# Designing a minibinder for an archaeal aspartyl protease

An extended stretch of protein chain poses a double chemical problem: its backbone needs hydrogen-bond partners, while its nonpolar side chains need shelter from water. This site, on an aspartyl protease from a Candidatus Bathyarchaeota archaeon, offers such a strand near the C-terminus, along with a helical patch and several charged residues. The binder has 68 residues.

Target sequence: MGHIWVNVKLLNPKTGGEIETKALIDTGATYTVVPVEIARKLGLENLGFVDVKTASGSERLWESEVRIRMFDRERSSPILVSEKIDVLLIGVVTLEILRLKVDPTTGIVEELPLLLYTVYIRG

Starting binder: DHVRVYRYEFDGRTYTISLDDDGNIQVLTPPEDEDEAREVIRDFFRDYLAARGYDVDDEEIEIERVPQ

Predicted starting complex, target first:
């Protein structure tokens, strides 16, 4: 099993900021984690804080959102911003938003079908 | 094109759900089948409405598959 690296573009339409970088796909992580230096360059808005437990102890991360483009797909995704990493980590929520499945063993990327519903209240 | 994304726990699993202002909804975490998708959507939407002050019964919630 190897590490799965992907080229991504991060975009902030509010500021016009764009950054291309390599990211590591981490199917064991719920949320995408963005290095603070990248978030700062993009001008991402701090939308709140969350405390998380890591292998090295407790860390306070701030919440944000950003458009993420990878594998010819682009969507807005919630992300966390960390001062303790220098590599963009792509989590499961971002993959699901893009309707992608990544096999962590082979690195094969597959498209999930679009299952769209309408929900409403019956009068 | 702003789609709101939610994390919702149902039957011991956590699902990523997208919902827009027009009532279009997806269960982005792959459900086992369409019946599971509909159950998750119904439960999520009831809670979503309850958080906004609307108390509805399950039979009042209609869920329709959008043709692809």
């Amino acid at each position: 099993m190897g590490h799965i690296w992907v080229n991504v573009k991060l975009l902030n339409p509010k500021t016009g900021g764009e950054i291309e970088t390599k990211a590591l796909i981490d199917t064991g992580a719920t949320y995408t984690v963005v290095p603070v230096e990248i978030a700062r360059k993009l001008g991402l808005e701090n939308l709140g804080f969350v405390d998380v437990k890591t292998a090295s102890g407790s860390e306070r991360l701030w919440e944000s959102e950003v458009r993420i483009r990878m594998f010819d797909r682009e969507r807005s995704s919630p992300i966390l911003v960390s001062e303790k990493i220098d590599v963009l980590l792509i989590g499961v929520v971002t993959l699901e938003i893009l309707r992608l499945k990544v096999d962590p063993t082979t690195g094969i990327v597959e498209e999930l079908p679009l299952l769209l519903y309408t929900v409403y209240i019956r009068g | 094109d702003h789609v709101r994304v939610y994390r919702y726990e149902f039957d011991g699993r956590t699902y990523t759900i997208s919902l827009d202002d027009d009532g279009n909804i997806q269960v982005l975490t792959p459900p086992e089948d369409e019946d599971e998708a509909r159950e998750v959507i119904r439960d999520f939407f009831r809670d979503y409405l309850a958080a906004r002050g609307y108390d509805v019964d399950d039979e009042e919630i209609e869920i329709e598959r959008v043709p692809q």

Every structure here, and every gain, loss or tie, is an estimate from computation rather than a measurement. Each round mutates the current lead, initially the starting binder, and is compared with it.

## Round 1: Thr16Ile/Phe45Tyr

What follows from Thr16Ile in the binder's second strand and Phe45Tyr in its helix?

Prediction: The pair ranks far lower and is dropped. Thr16 hydrogen-bonds to target Glu96, and Phe45 rests against target Val119. Isoleucine cannot make that bond, and tyrosine brings a hydroxyl to a nonpolar contact. Either could hurt, but the mutant yields no reliable structure to inspect.

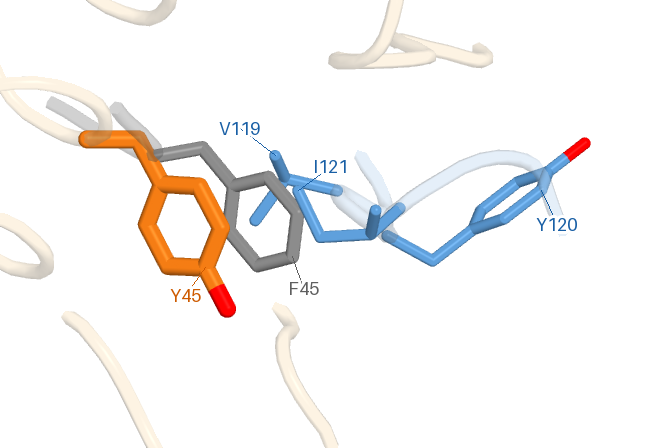
Phe45Tyr near target Val119, Tyr120 and Ile121, with the old side chain gray, the new one orange and target residues blue. In every panel, a dashed line is a polar contact in that particular model; some don't hold up in repeat predictions, and the text doesn't count them.

## Round 2: His2Asn/Gln26Glu

How does the binder respond to His2Asn near its N-terminus and Gln26Glu in its third strand?

Prediction: Predicted affinity increases, and this becomes the current lead. Gln26 lies against target Leu114 and Leu116; Glu26 keeps the Leu114 contact and forms a salt bridge with target Arg75. Binder Val27 also gains a backbone hydrogen bond with target Leu115. Neither residue at position 2 touches the target consistently, so the new charge pair is the likelier cause, though it is not tested alone.

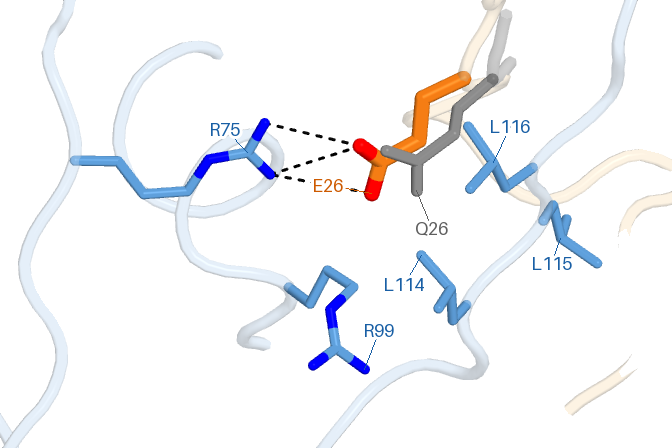
Gln26Glu with target Arg75, Arg99 and Leu114 to Leu116.

## Round 3: Leu28Gln/Val56Thr

What happens when two binder loop residues turn polar, through Leu28Gln/Val56Thr?

Prediction: The modelled interaction gets weaker, so the current lead stays. Gln28 meets target Glu96 and Ile97 as leucine does, but Thr56 only grazes target Ile121, which valine covers. Polar groups beside these isoleucines may be costly to shield from water; the mutations' separate shares are unknown.

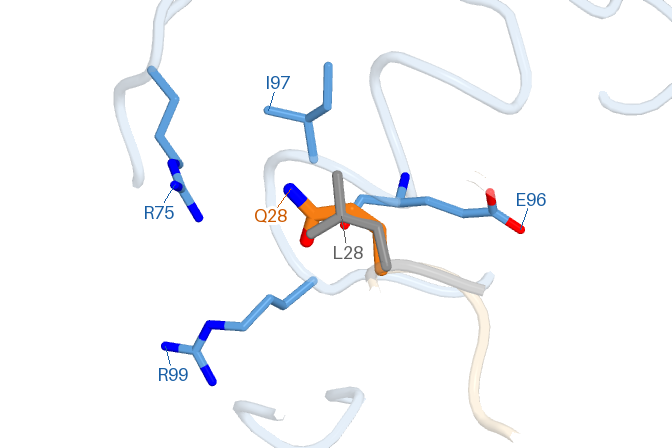
Leu28Gln among target Arg75, Glu96, Ile97 and Arg99.

## Round 4: Ser18Leu

What does Ser18Leu do in the binder's second strand?

Prediction: It ranks higher and is carried forward. Ser18 has no lasting target contact, whereas leucine just reaches target Arg75 and Ile97. Extra nonpolar cover may help, but the touch is light and binder Ala37 and Arg38 lose contact with target Tyr117, so the contacts explain the gain only partly.

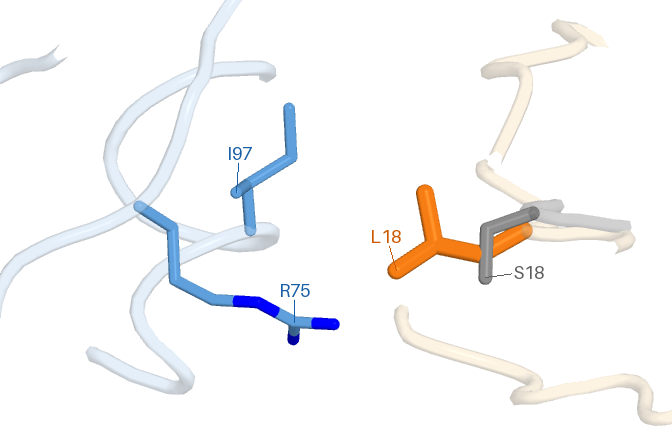
Ser18Leu beside target Arg75 and Ile97.

## Round 5: Glu26His

How does Glu26His, in the binder's third strand, compare?

Prediction: It ranks far lower, and Glu26 stays. Histidine cannot reproduce glutamate's salt bridge with target Arg75, and no dependable binding arrangement emerges. Since the starting binder docks with neutral glutamine here, lost charge is probably not the whole story: the ring may also fit poorly beside target Leu114.

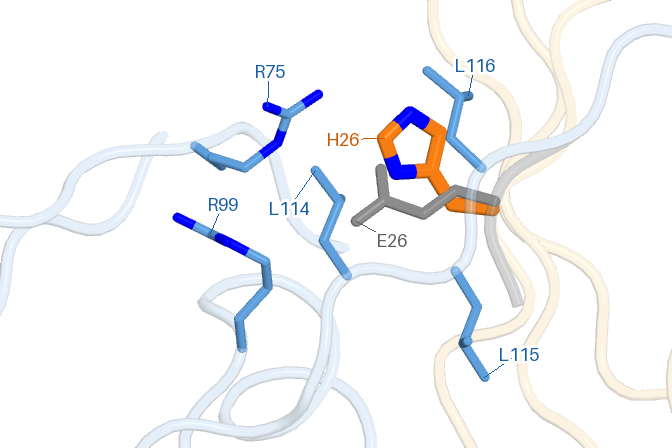
Glu26His with target Arg75, Arg99 and Leu114 to Leu116.

## Round 6: Arg7Gly/Glu34Arg

What comes of Arg7Gly in the binder's first strand with Glu34Arg in its helix?

Prediction: The design falls far down the ranking and is discarded. Arg7 pairs with target Glu96 and leans on Val93, while Glu34 hydrogen-bonds to target Tyr117. Glycine removes the first side chain and may loosen the strand; arginine reverses the second's charge. With the mutant's placement uncertain, the two effects cannot be separated.

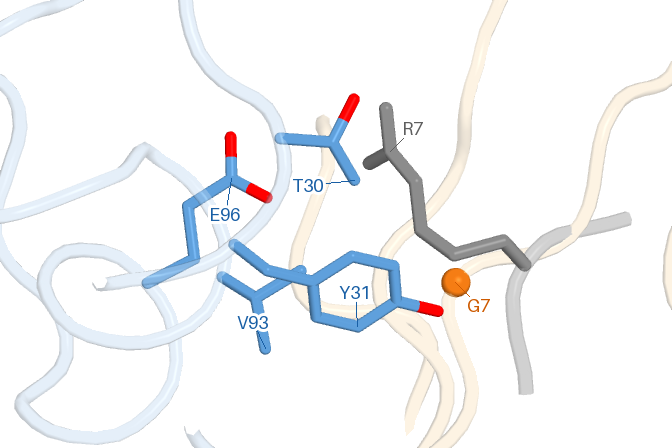
Arg7Gly near target Thr30, Tyr31, Val93 and Glu96.

## Round 7: Glu64Val

What is the effect of Glu64Val in the binder's fourth strand?

Prediction: Predicted affinity is essentially unchanged, and the current lead is kept. Valine gives up glutamate's hydrogen bond and side-chain contact with target Tyr120 but preserves backbone pairing with target Thr118, which also gains a hydrogen bond from binder Asn24. The backbone seems to matter most here, and valine suits a strand.

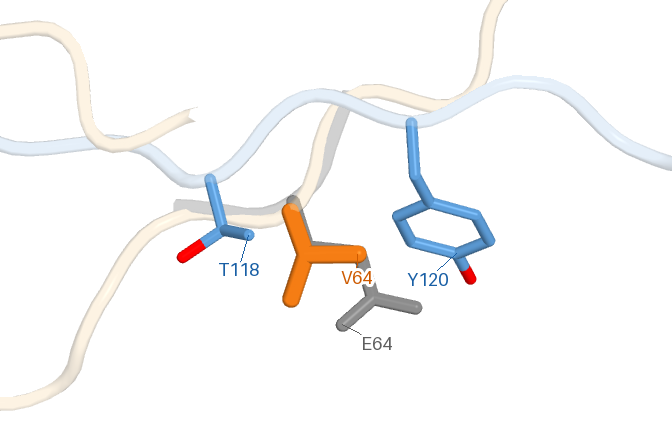
Glu64Val beside target Thr118 and Tyr120.

## Round 8: Glu26Met/Glu62Met

What if two glutamates in binder strands become methionine, as Glu26Met/Glu62Met?

Prediction: The modelled interaction gets much weaker, and neither mutation is kept. Met26 touches target Leu114 and Leu116 but loses the salt bridge to Arg75. Met62 retains backbone pairing with target Tyr120 and contact with Tyr120 and Arg122, but loses the bridge to Arg122. Nonpolar contact apparently cannot replace these charge pairs, at least when both go together.

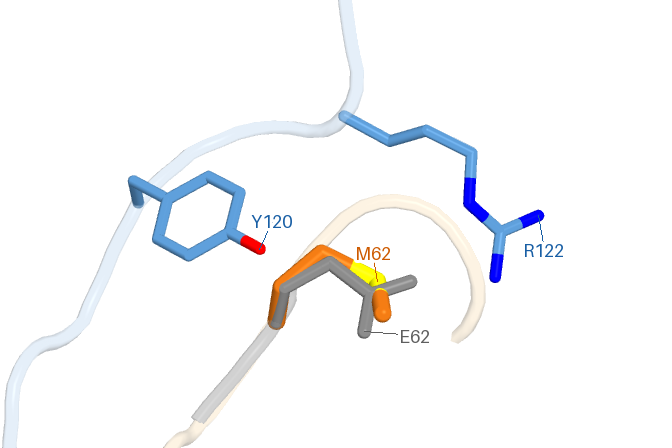
Glu62Met beside target Tyr120 and Arg122.

## Round 9: Glu60Asp

Does Glu60Asp, in the loop before the binder's fourth strand, make a difference?

Prediction: The ranking holds about level, and the mutation is not adopted here. Both residues hydrogen-bond to target Arg122 backbone to backbone, which plausibly explains why a shorter acidic side chain changes little.

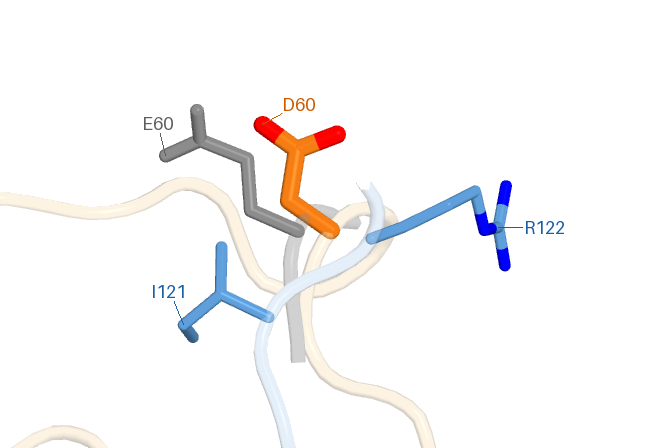
Glu60Asp near target Ile121 and Arg122.

## Round 10: Glu26Trp/Glu64Thr

How do Glu26Trp and Glu64Thr fare in the binder's third and fourth strands?

Prediction: Together they rank far lower and are set aside, with no trustworthy complex. Tryptophan puts a large neutral ring where Glu26 pairs with target Arg75, and threonine shortens the side chain that reaches target Tyr120. Because position 64 accepts similarly shaped valine and position 26 fares badly with histidine, tryptophan is the stronger suspect.

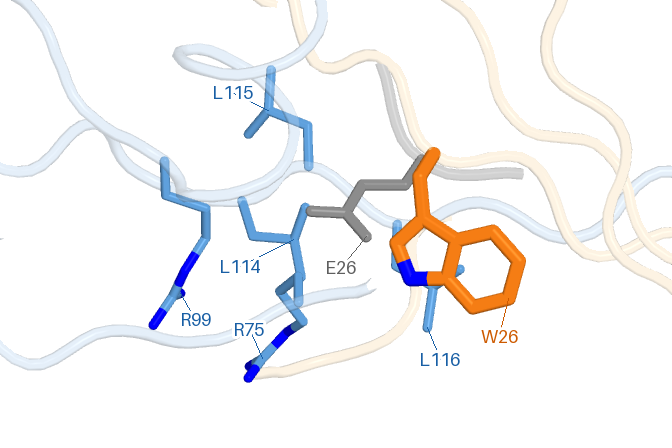
Glu26Trp with target Arg75, Arg99 and Leu114 to Leu116.

## Round 11: Leu28Tyr

What does Leu28Tyr bring to the loop after the binder's third strand?

Prediction: A large decrease in predicted affinity leaves Leu28 in place. Tyrosine keeps leucine's contacts with target Glu96 and Ile97 and even adds a hydrogen bond to target Arg75. However, binder Val27 loses contact with target Tyr117, and Glu34 loses its hydrogen bond to it. The bulky ring may displace its neighbours at a cost the new bond cannot repay.

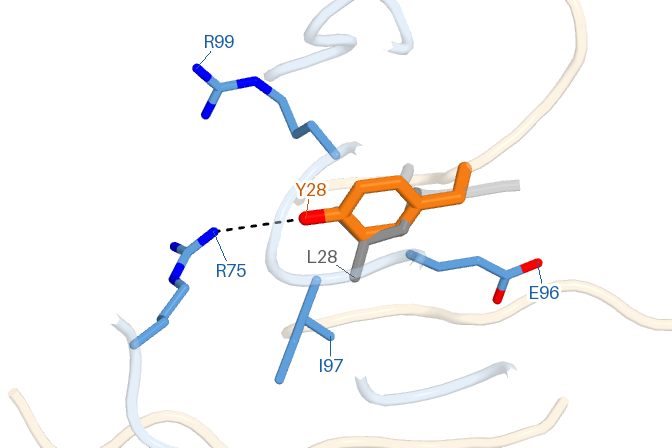
Leu28Tyr among target Arg75, Glu96, Ile97 and Arg99.

## Round 12: Ile41Phe/Ile63Val

What results from Ile41Phe in the binder's helix and Ile63Val in its fourth strand?

Prediction: This variant ranks much lower and goes no further. Both isoleucines sit against target Tyr117. Enlarging one and trimming the other may distort the tyrosine's seat or the binder's own core, but the complex is too uncertain to tell.

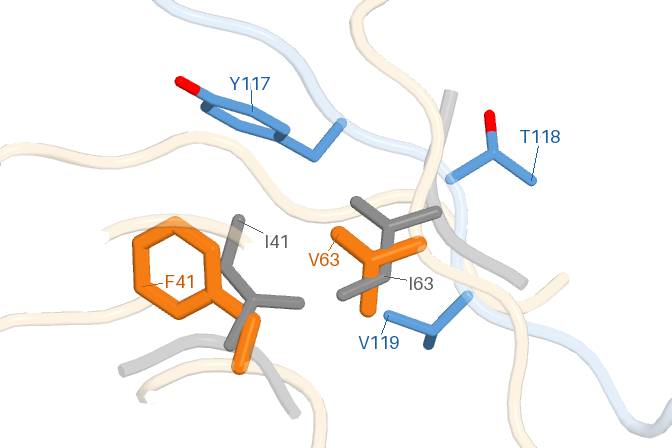
Ile41Phe/Ile63Val around target Tyr117, Thr118 and Val119.

## Round 13: Leu28Ala/Glu60Asp

What happens when Leu28Ala/Glu60Asp shortens two side chains in binder loops?

Prediction: The modelled interaction gets stronger, and both mutations enter the current lead. Ala28 still touches target Glu96 but releases Ile97, against which binder Leu18 now settles. Binder Thr29 gains contact with target Glu96, and Asp60 keeps the backbone bond to target Arg122. Glu60Asp alone is neutral, so alanine probably supplies the gain, perhaps by making room for its neighbours. That would also fit the poor showing of the larger glutamine and tyrosine.

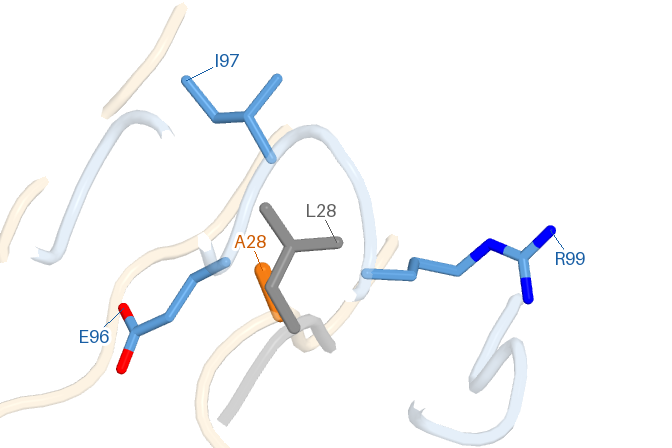
Leu28Ala near target Glu96, Ile97 and Arg99.

## Round 14: Pro31Phe/Glu59Trp

How do two aromatic residues in binder loops, Pro31Phe/Glu59Trp, perform?

Prediction: Predicted affinity decreases sharply, so the current lead stands. Phe31 touches target Leu115 as proline does, while Trp59 trades a hydrogen bond to the backbone of target Arg122 for contact with Ile121. Despite some new contacts nearby, binder Gly23 loses its backbone pairing with target Val119, and Ile25 loses contact with that valine. Added bulk or lost proline rigidity may disturb the strand alignment.

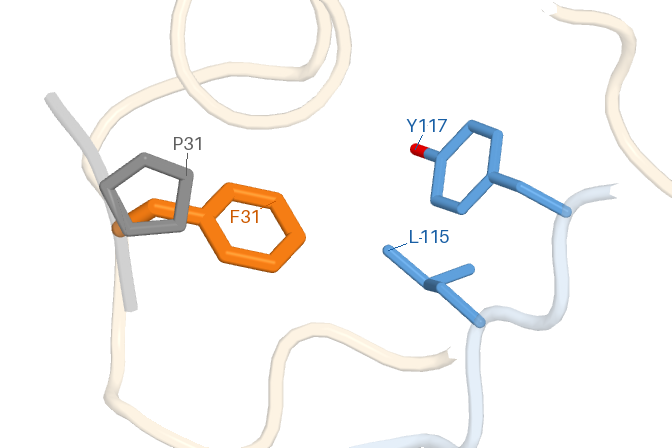
Pro31Phe beside target Leu115 and Tyr117.

## Round 15: Val5Ala/Phe45Met

What is the outcome of Val5Ala in the binder's first strand with Phe45Met in its helix?

Prediction: The pair ranks lower and is not retained. Ala5 keeps valine's contact with target Pro78 but no longer reaches Ile97. Met45 still meets target Val119, yet binder Val56 leaves target Ile121, and the hydrogen bonds from Glu59 to target Arg122 and from Glu64 to target Tyr120 disappear. Thinner nonpolar cover at either position could be responsible.

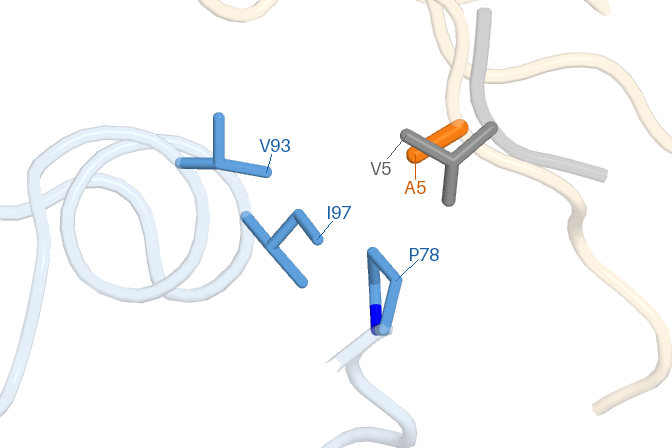
Val5Ala near target Pro78, Val93 and Ile97.

## Round 16: Asp1Thr/Glu59Tyr

What changes with Asp1Thr at the binder's N-terminus and Glu59Tyr in a loop?

Prediction: The modelled interaction stays about as strong, and the current lead remains. Thr1 loses aspartate's salt bridge with target Arg67. Tyr59 exchanges the hydrogen bond to target Arg122 for contact with Ile121 and Gly123, while binder Val56 leaves Ile121. These contacts may be dispensable, or gains and losses may cancel.

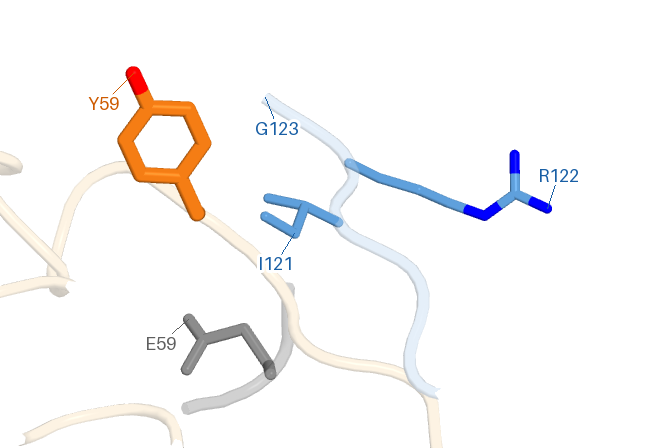
Glu59Tyr with target Ile121, Arg122 and Gly123, the old binder overlaid on the new pose.

## The resulting design

The best design is the lead from round 13, carrying His2Asn/Ser18Leu/Gln26Glu/Leu28Ala/Glu60Asp. It ranks far higher than the starting binder, with a confidently predicted interface.

Final binder: DNVRVYRYEFDGRTYTILLDDDGNIEVATPPEDEDEAREVIRDFFRDYLAARGYDVDDEDIEIERVPQ

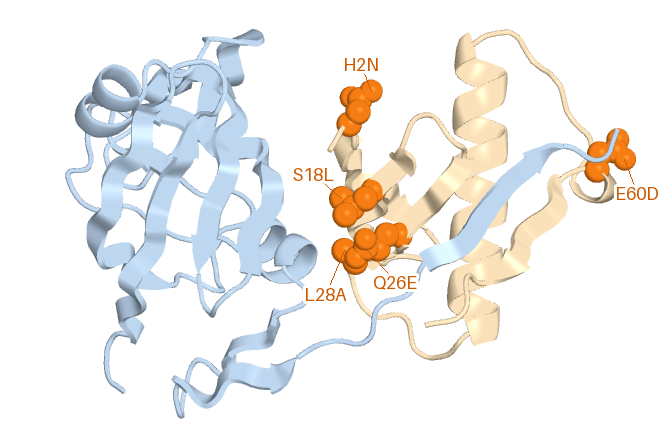
The whole final complex, with the target pale blue, the binder pale orange and side chains that differ from the start as orange spheres.

## What does this target want from a binder?

The predictions favor holding the target's C-terminal strand from both sides, through backbone bonds from binder residues 23, 25 and 27 on one edge and 60, 62, 64 and 66 on the other. Side chains have some freedom at 60 and 64. Nonpolar binder residues cover the strand: Ile41 and Ile63 at target Tyr117, Ile25 and Phe45 at Val119, and Leu49 and Val56 at Ile121.

They also favor complementary charges, most clearly binder Glu26 opposite target Arg75. Binder Glu62 opposite target Arg122, and Arg7 and Thr16 at target Glu96, look worth keeping, although each is changed only alongside another mutation. Around target Ile97, the preferred arrangement is nonpolar Val5 and Leu18 with a small alanine at binder position 28.

The predictions argue against rings at binder position 26, bulk at 28, removing both salt bridges at 26 and 62, and changes that disturb strand pairing, even when they add a contact elsewhere.